# Designing a minibinder against a bacterial antibiotic biosynthesis monooxygenase

Target, antibiotic biosynthesis monooxygenase: MKYIFEITIKDGCSEEDYIQAWKNGSTIIQKQEGAQGTKLYKKNGEEGKFIAIASWESKESRDKAMENLKSIDAGVQKILSKHREYGDIEALGNFEEVAKVEPK

Starting binder: GKVEVVIERVERNGVIYYHVYAAVQDEEGKKYQLYMVAEERGPGEFEVIRADFEFMPDVSPEERERVVNMVFEKFKEVVKNQ

Predicted structure:
């Protein structure tokens, strides 16, 4: 299962700051059970546009992880949300693999 | 309910903004994570210009208003004591 969101870097904000904040928050998220890695992609030909693709064992495992990440610790919350300072986030949602073609 | 905040003050083009990272647990035990931005409009005067809930796409308008108000009141309390 893939969770996907788009990012537009805010005017006057640094792509490098966004990437670092995204990495810091993602490191915490990837410790959750069912996390199977995440990647951040810069869109070719469009300034300040990214897409993040996180892999999860299932939608249910991601739902549990998100619930566990709702902490009463604001320090952890800051790390998880810092990337929002530098970019506007639009979630595309959860996607299931329905077909696959392997390379030869 | 419990509200814990971390606040970062940012000045941009002569305007002061506060970036507020909030962890909230309401009286029923429901947890919220909120990223809020407040603009300083004058001494002790603030306006909430952004409020984003983390991991919660389905926050009702009533929940949003209640939780944002909880965080805003805590924010004002913390800033007043600095």
């Amino acid at each position: 299962m893939k969770y996907i969101f788009e990012i537009t870097i805010k005017d006057g904000c640094s792509e490098e700051d966004y990437i670092q904040a995204w990495k810091n928050g993602s490191t915490i998220i990837q410790k959750q059970e069912g996390a199977q890695g995440t990647k951040l992609y810069k869109k070719n030909g469009e300034e300040g546009k990214f897409i993040a693709i996180a892999s999860w064992e299932s939608k249910e495992s991601r739902d549990k992880a998100m619930e566990n990440l709702k902490s009463i610790d604001a320090g952890v919350q800051k790390i998880l949300s810092k990337h929002r300072e530098y970019g506007d986030i639009e979630a595309l949602g959860n996607f299931e693999e329905v077909a696959k073609v392997e390379p030869k | 309910g419990k509200v814990e905040v971390v606040i970062e003050r940012v000045e941009r083009n002569g305007v002061i903004y506060y970036h507020v990272y909030a962890a909230v647990q309401d009286e029923e035990g429901k947890k919220y994570q909120l990223y809020m931005v407040a603009e300083e409009r004058g001494p002790g005067e603030f306006e909430v210009i952004r409020a984003d809930f983390e991991f919660m796409p389905d926050v009702s308008p009533e929940e949003r208003e209640r939780v944002v108000n909880m965080v805003f009141e805590k924010f004002k309390e913390v800033v007043k004591n600095q």

All structures and changes in binding described here are computational predictions, not measurements.

## 1. Mutant E54K

The first replacement reverses the charge of binder loop residue E54, which hydrogen-bonds to target S81 and forms a salt bridge with target R84. It is predicted to weaken binding greatly relative to the starting design, which remains the reference. No reliable pose emerges. Lysine probably turns attraction to R84 into repulsion.

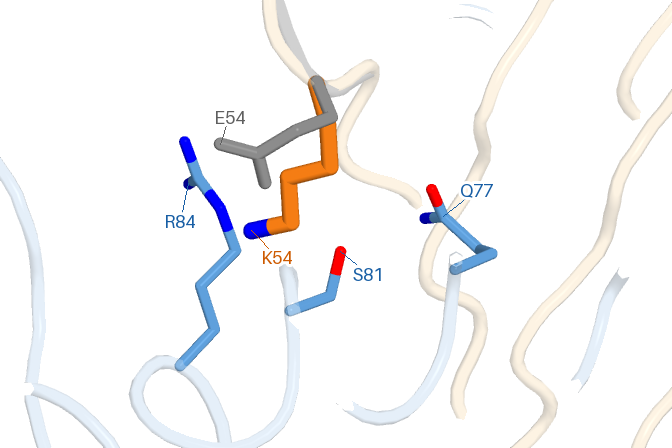
E54K overlaid on the reference pose near target Q77, S81 and R84, with the old side chain gray, the new one orange and target residues blue. Only one of the repeated predictions is pictured each time, with dashes for its possible hydrogen bonds; the text follows the consensus of the predictions, so the two can differ.

## 2. Mutant K31R

Binder K31, on strand 3, rests against target K70. With arginine here, predicted binding is essentially unchanged, and the reference stands. R31 makes the same contact, suggesting that one long, basic side chain serves about as well as the other.

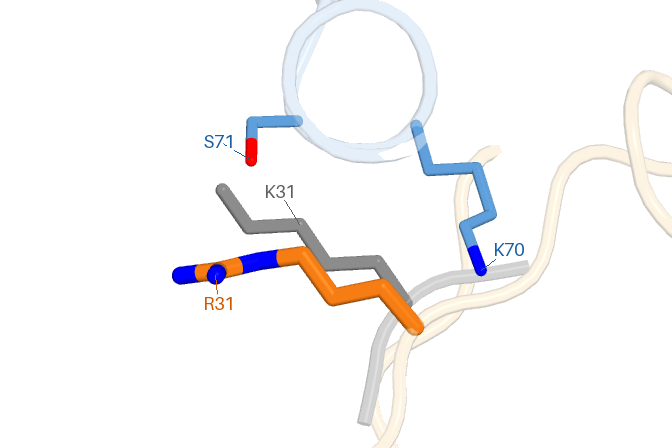
K31R beside target K70 and S71.

## 3. Mutant A22H

On binder strand 2, histidine replaces A22, which only grazes target Q77. This mutant is less likely to bind, by the model, and is set aside. H22 finds no consistent partner, and binder E4 loses its contacts with target D73 and A74. The larger side chain may disturb how the neighboring strands sit.

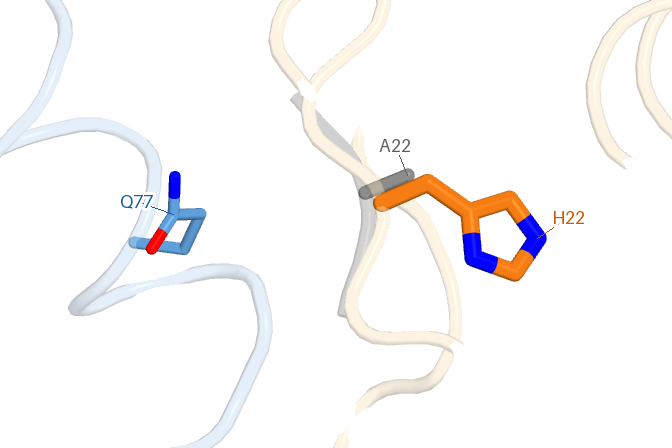
A22H near target Q77.

## 4. Mutant V5E

Binder V5, on strand 1, makes only glancing contact with target A74. Replacing it with glutamate is predicted to improve binding, and the mutant becomes the reference.

E5 is just as peripheral, so its own contacts do not explain the gain. Elsewhere, binder R12 and Q33 gain hydrogen bonds to the backbone of target D11 and K70, respectively, and binder E4 no longer crowds the similarly charged target D73. The benefit may come from a small adjustment in fit.

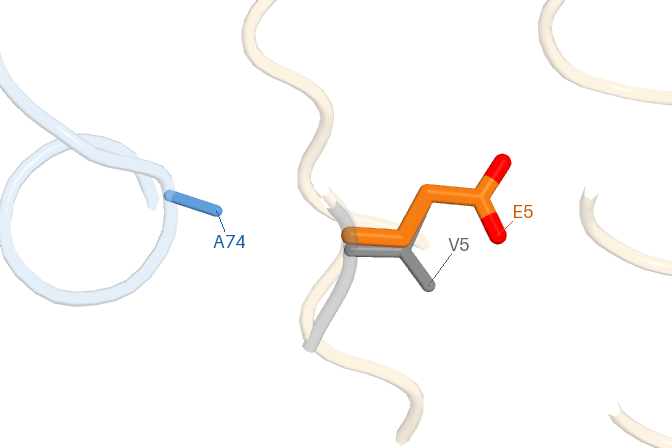
V5E near target A74.

## 5. Mutant E4W

In the new reference, binder E4 on strand 1 lightly brushes target D73 and A74. Tryptophan at this position is predicted to destabilize the complex, so E4 stays. W4 packs against target I72, but binder K31 loses its contact with target S71. The added nonpolar surface apparently does not compensate for removing glutamate.

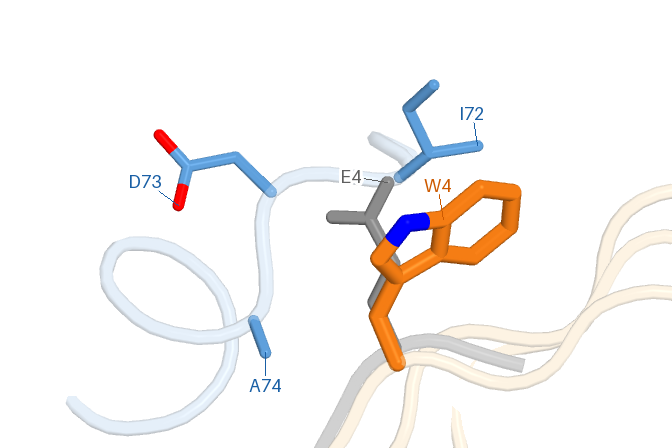
E4W with target I72, D73 and A74.

## 6. Mutant R50Q

Binder R50, on strand 4, packs against target R84, hydrogen-bonds to the backbone of R84 and G87, and forms a salt bridge with D88. It also lies near the target's positively charged K10. Glutamine is predicted to strengthen binding and joins V5E in the reference.

Q50 gives up those interactions and hydrogen-bonds to K10 instead. Turning a repulsive neighbor into a partner seems to be worth more than the lost salt bridge.

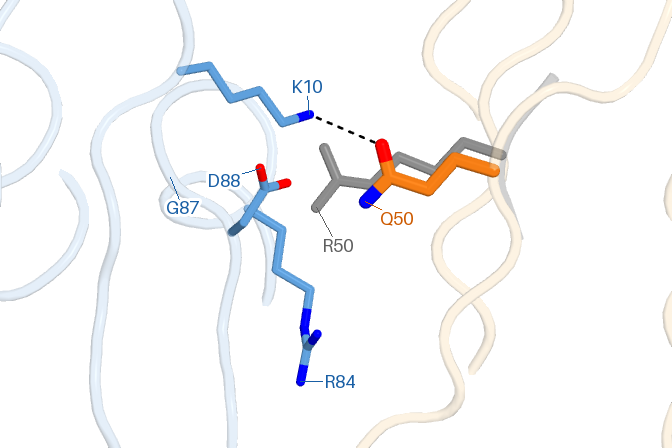
R50Q among target K10, R84, G87 and D88.

## 7. Mutant Y21W

Binder Y21, on strand 2, lies against target Q77, K78, S81 and K82 and hydrogen-bonds to E85. With tryptophan in its place, the design is more likely to bind, by the model, and Y21W is carried forward.

W21 still packs against Q77, K78 and K82, although the S81 and E85 contacts disappear, as does the salt bridge from binder E8 to target K78. The broader ring plausibly covers the hydrocarbon portions of these long side chains better.

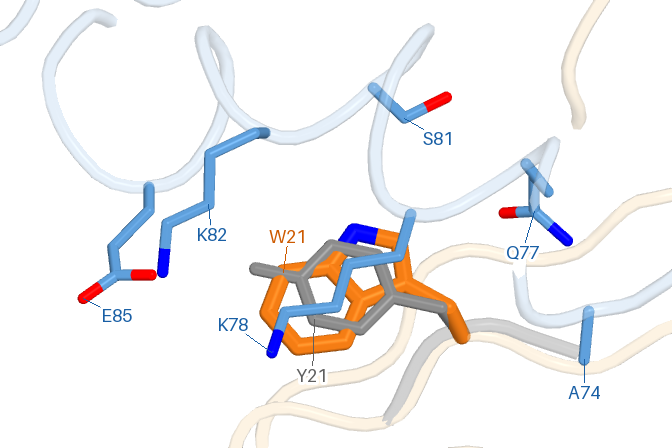
Y21W facing target Q77, K78, S81, K82 and E85.

## 8. Mutant D52A

This replacement removes the carboxylate of binder D52, on strand 4, which packs against target R84 and forms a salt bridge with it. It is predicted to destabilize the complex severely and is dropped. A52 still touches R84 but cannot offset its charge, the likely source of the penalty. More distant contacts with target D73, A74 and Q77 also lapse.

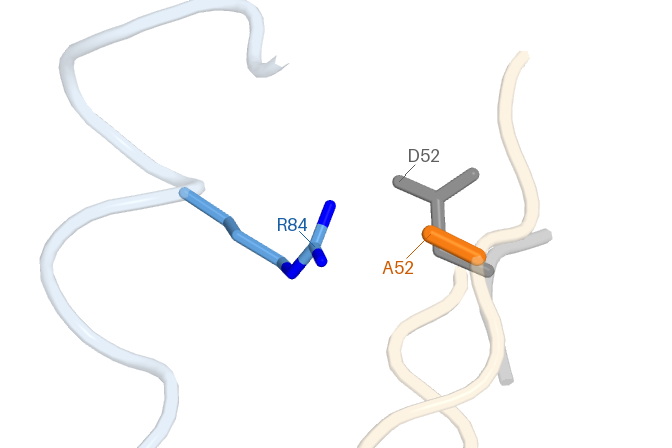
D52A beside target R84.

## 9. Mutant K31H

Binder K31 now packs against target S71 and hydrogen-bonds to it. Histidine leaves predicted binding about the same, so lysine is retained. H31 touches target K70 and S71 without the hydrogen bond. Together with K31R, this suggests a position that accepts varied polar side chains.

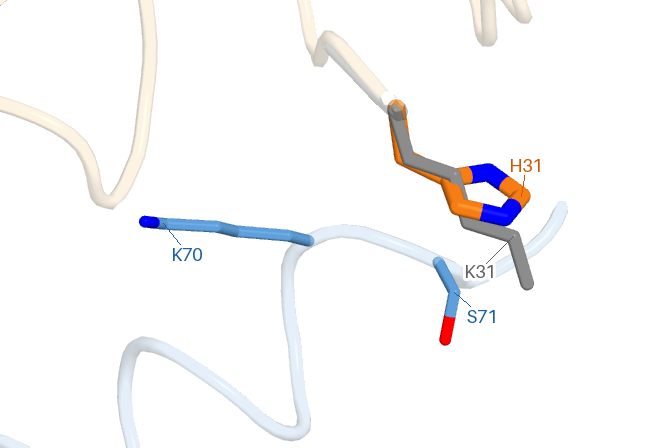
K31H beside target K70 and S71.

## 10. Mutant N13R

Binder loop residue N13 has no persistent contact with the target. Replacing it with arginine has no appreciable predicted effect on binding, and the reference is unchanged. R13 does form a salt bridge with target D11. At an exposed edge, the cost of shedding water and immobilizing a flexible side chain may cancel that attraction.

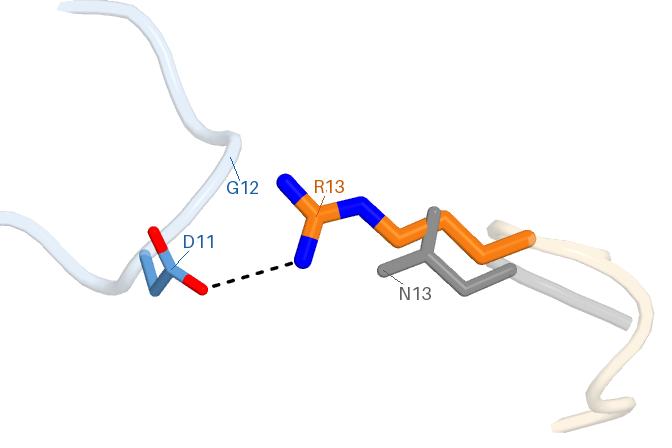
N13R near target D11 and G12.

## 11. Mutant Q33L

Binder Q33, on strand 3, hydrogen-bonds to the backbone of target K70 and I72 and to the side chain of Q77, while packing against these residues. Leucine is predicted to impair binding sharply and is not adopted.

L33 still touches K70 and Q77, but its side chain cannot form hydrogen bonds. Although similar in size to glutamine, it probably leaves the target's polar groups covered and without partners.

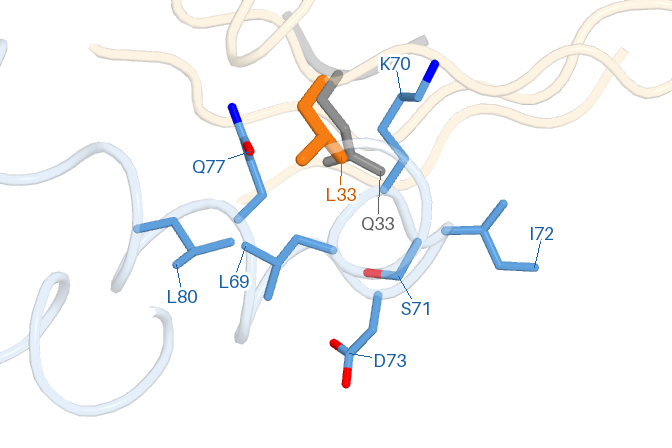
Q33L among target K70, I72, Q77 and their neighbors.

## 12. Mutant E4V

In the current reference, binder E4 packs against target A74 and hydrogen-bonds to its backbone. The valine mutant is much less likely to bind, by the model, and E4 is kept.

V4 preserves the packing but not the hydrogen bond, and binder A22 and A23 lose contacts with target D73, A74 and Q77. Since tryptophan is also unfavorable here, this position seems to need a polar group that can reach the target backbone.

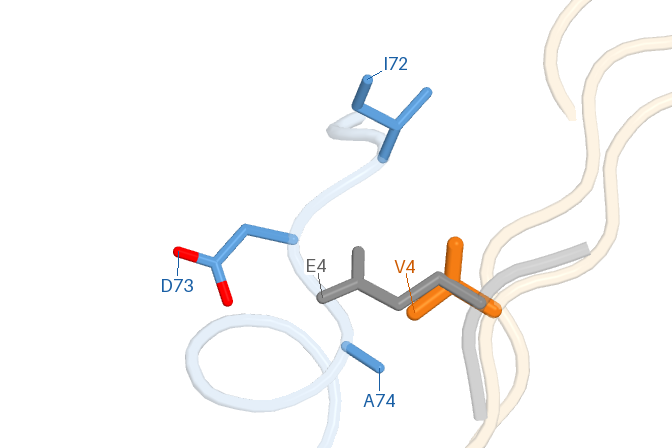
E4V with target I72, D73 and A74.

## 13. Mutant E54S

Serine shortens and neutralizes binder E54, which packs against target S81 and R84, hydrogen-bonding to the former and pairing with the charge of the latter. The replacement is predicted to weaken binding markedly and is discarded.

The binder adopts a different pose, with S54 just skimming target I72. Serine introduces no repelling charge, so this result and E54K together suggest that the glutamate itself helps hold the binder in position.

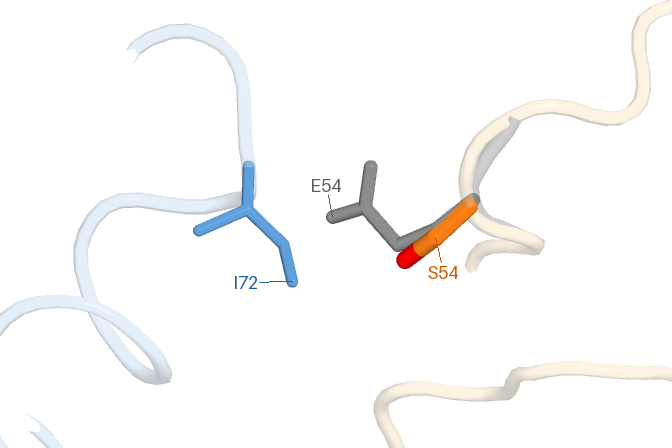
E54S near target I72, with the reference binder overlaid on the mutant's pose.

## 14. Mutant Y35F

Binder Y35, on strand 3, packs against target R84. Phenylalanine, which lacks only the hydroxyl, is predicted to impair binding, so tyrosine stays. F35 retains the packing, and the contacts offer no clear explanation. The hydroxyl may simply suit these charged surroundings better than a bare ring.

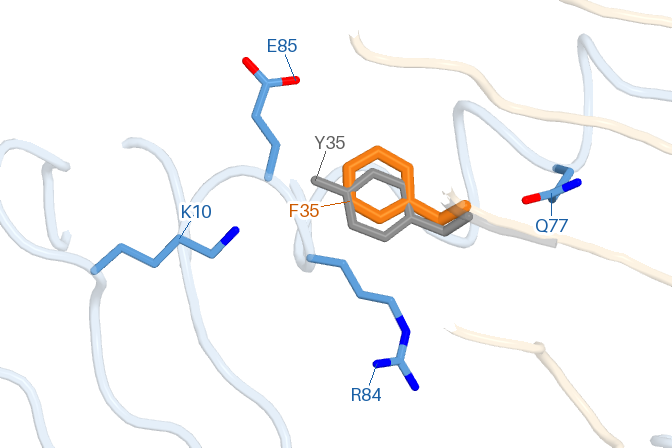
Y35F among target K10, Q77, R84 and E85.

## 15. Mutant F55V

Binder loop residue F55 sits against a hydrophobic patch formed by target M66, L69, I72 and L80. Valine is predicted to destabilize the complex substantially and is not carried forward. V55 touches M66 and K70 but misses L69, I72 and L80. It is nonpolar, yet apparently too short to fill the space that the ring occupies.

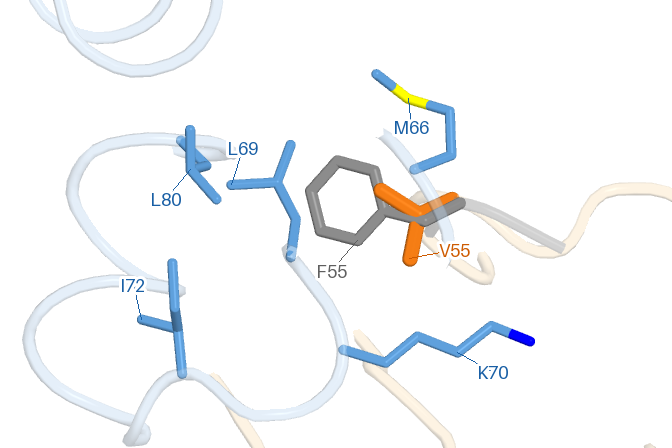
F55V with target M66, L69, K70, I72 and L80.

## 16. Mutant H19S

Binder H19, on strand 2, packs against target E85. With serine here, the design is far less likely to bind, by the model, and the reference holds.

S19 scarcely reaches E85. Binder W21 picks up contacts with target S81 and E85, while binder A22, A23 and K31 lose interactions. Histidine's bulk may help keep the sheet properly seated on the target.

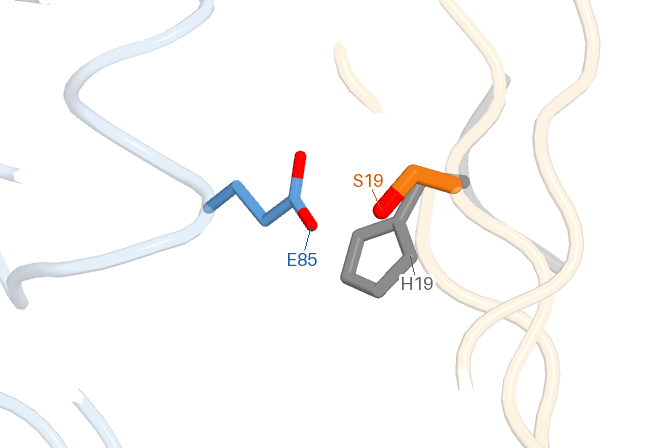
H19S near target E85.

## 17. Mutant E8Y

Binder E8, on strand 1, forms a salt bridge with target K82 but also lies close to the acidic E85. Tyrosine is predicted to weaken binding greatly, so glutamate remains. The mutant has no dependable pose to inspect. Losing the salt bridge, adding bulk, or both may outweigh any relief from repulsion.

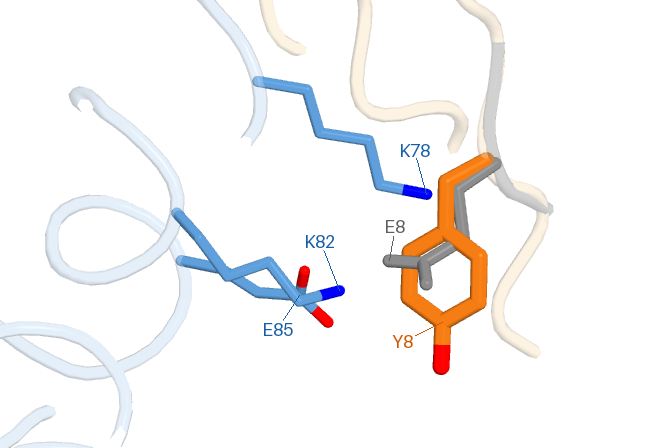
E8Y overlaid on the reference pose near target K78, K82 and E85.

## What the target wants from a binder

The best design combines V5E, R50Q and Y21W. It has a confidently modelled interface and is predicted to bind much more strongly than the starting design.

Final binder: GKVEEVIERVERNGVIYYHVWAAVQDEEGKKYQLYMVAEERGPGEFEVIQADFEFMPDVSPEERERVVNMVFEKFKEVVKNQ

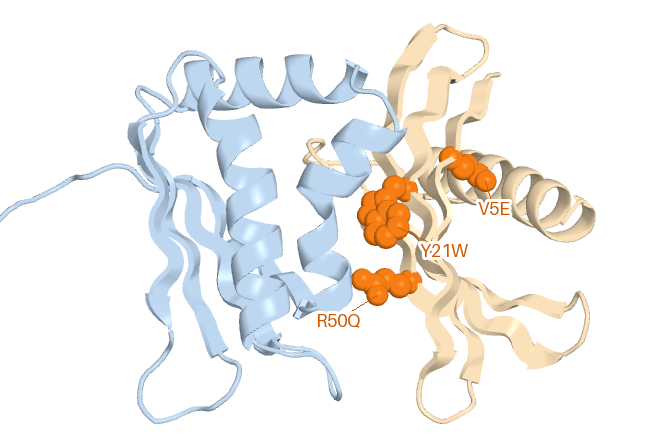
The final complex, with the target pale blue, the binder pale orange and the replaced side chains shown as orange spheres.

The predictions favor acidic binder residues opposite the target's positive charges: D52 and E54 at R84, and E8 at K82. Near target K10, neutral Q50 is preferred to arginine. Binder Q33 and E4 supply polar groups for the target backbone between K70 and A74.

Rings are favored for packing, with binder F55 on the hydrophobic patch, W21 across target Q77, K78 and K82, Y35 against R84, and H19 against E85. Binder position 22 prefers alanine to histidine, and position 5 prefers glutamate to valine, probably indirectly. Positions 13 and 31 tolerate the polar replacements tried.

The predictions argue against removing the acids at binder positions 8, 52 and 54, making positions 4 or 33 nonpolar, shrinking 19 or 55, or taking the hydroxyl from 35.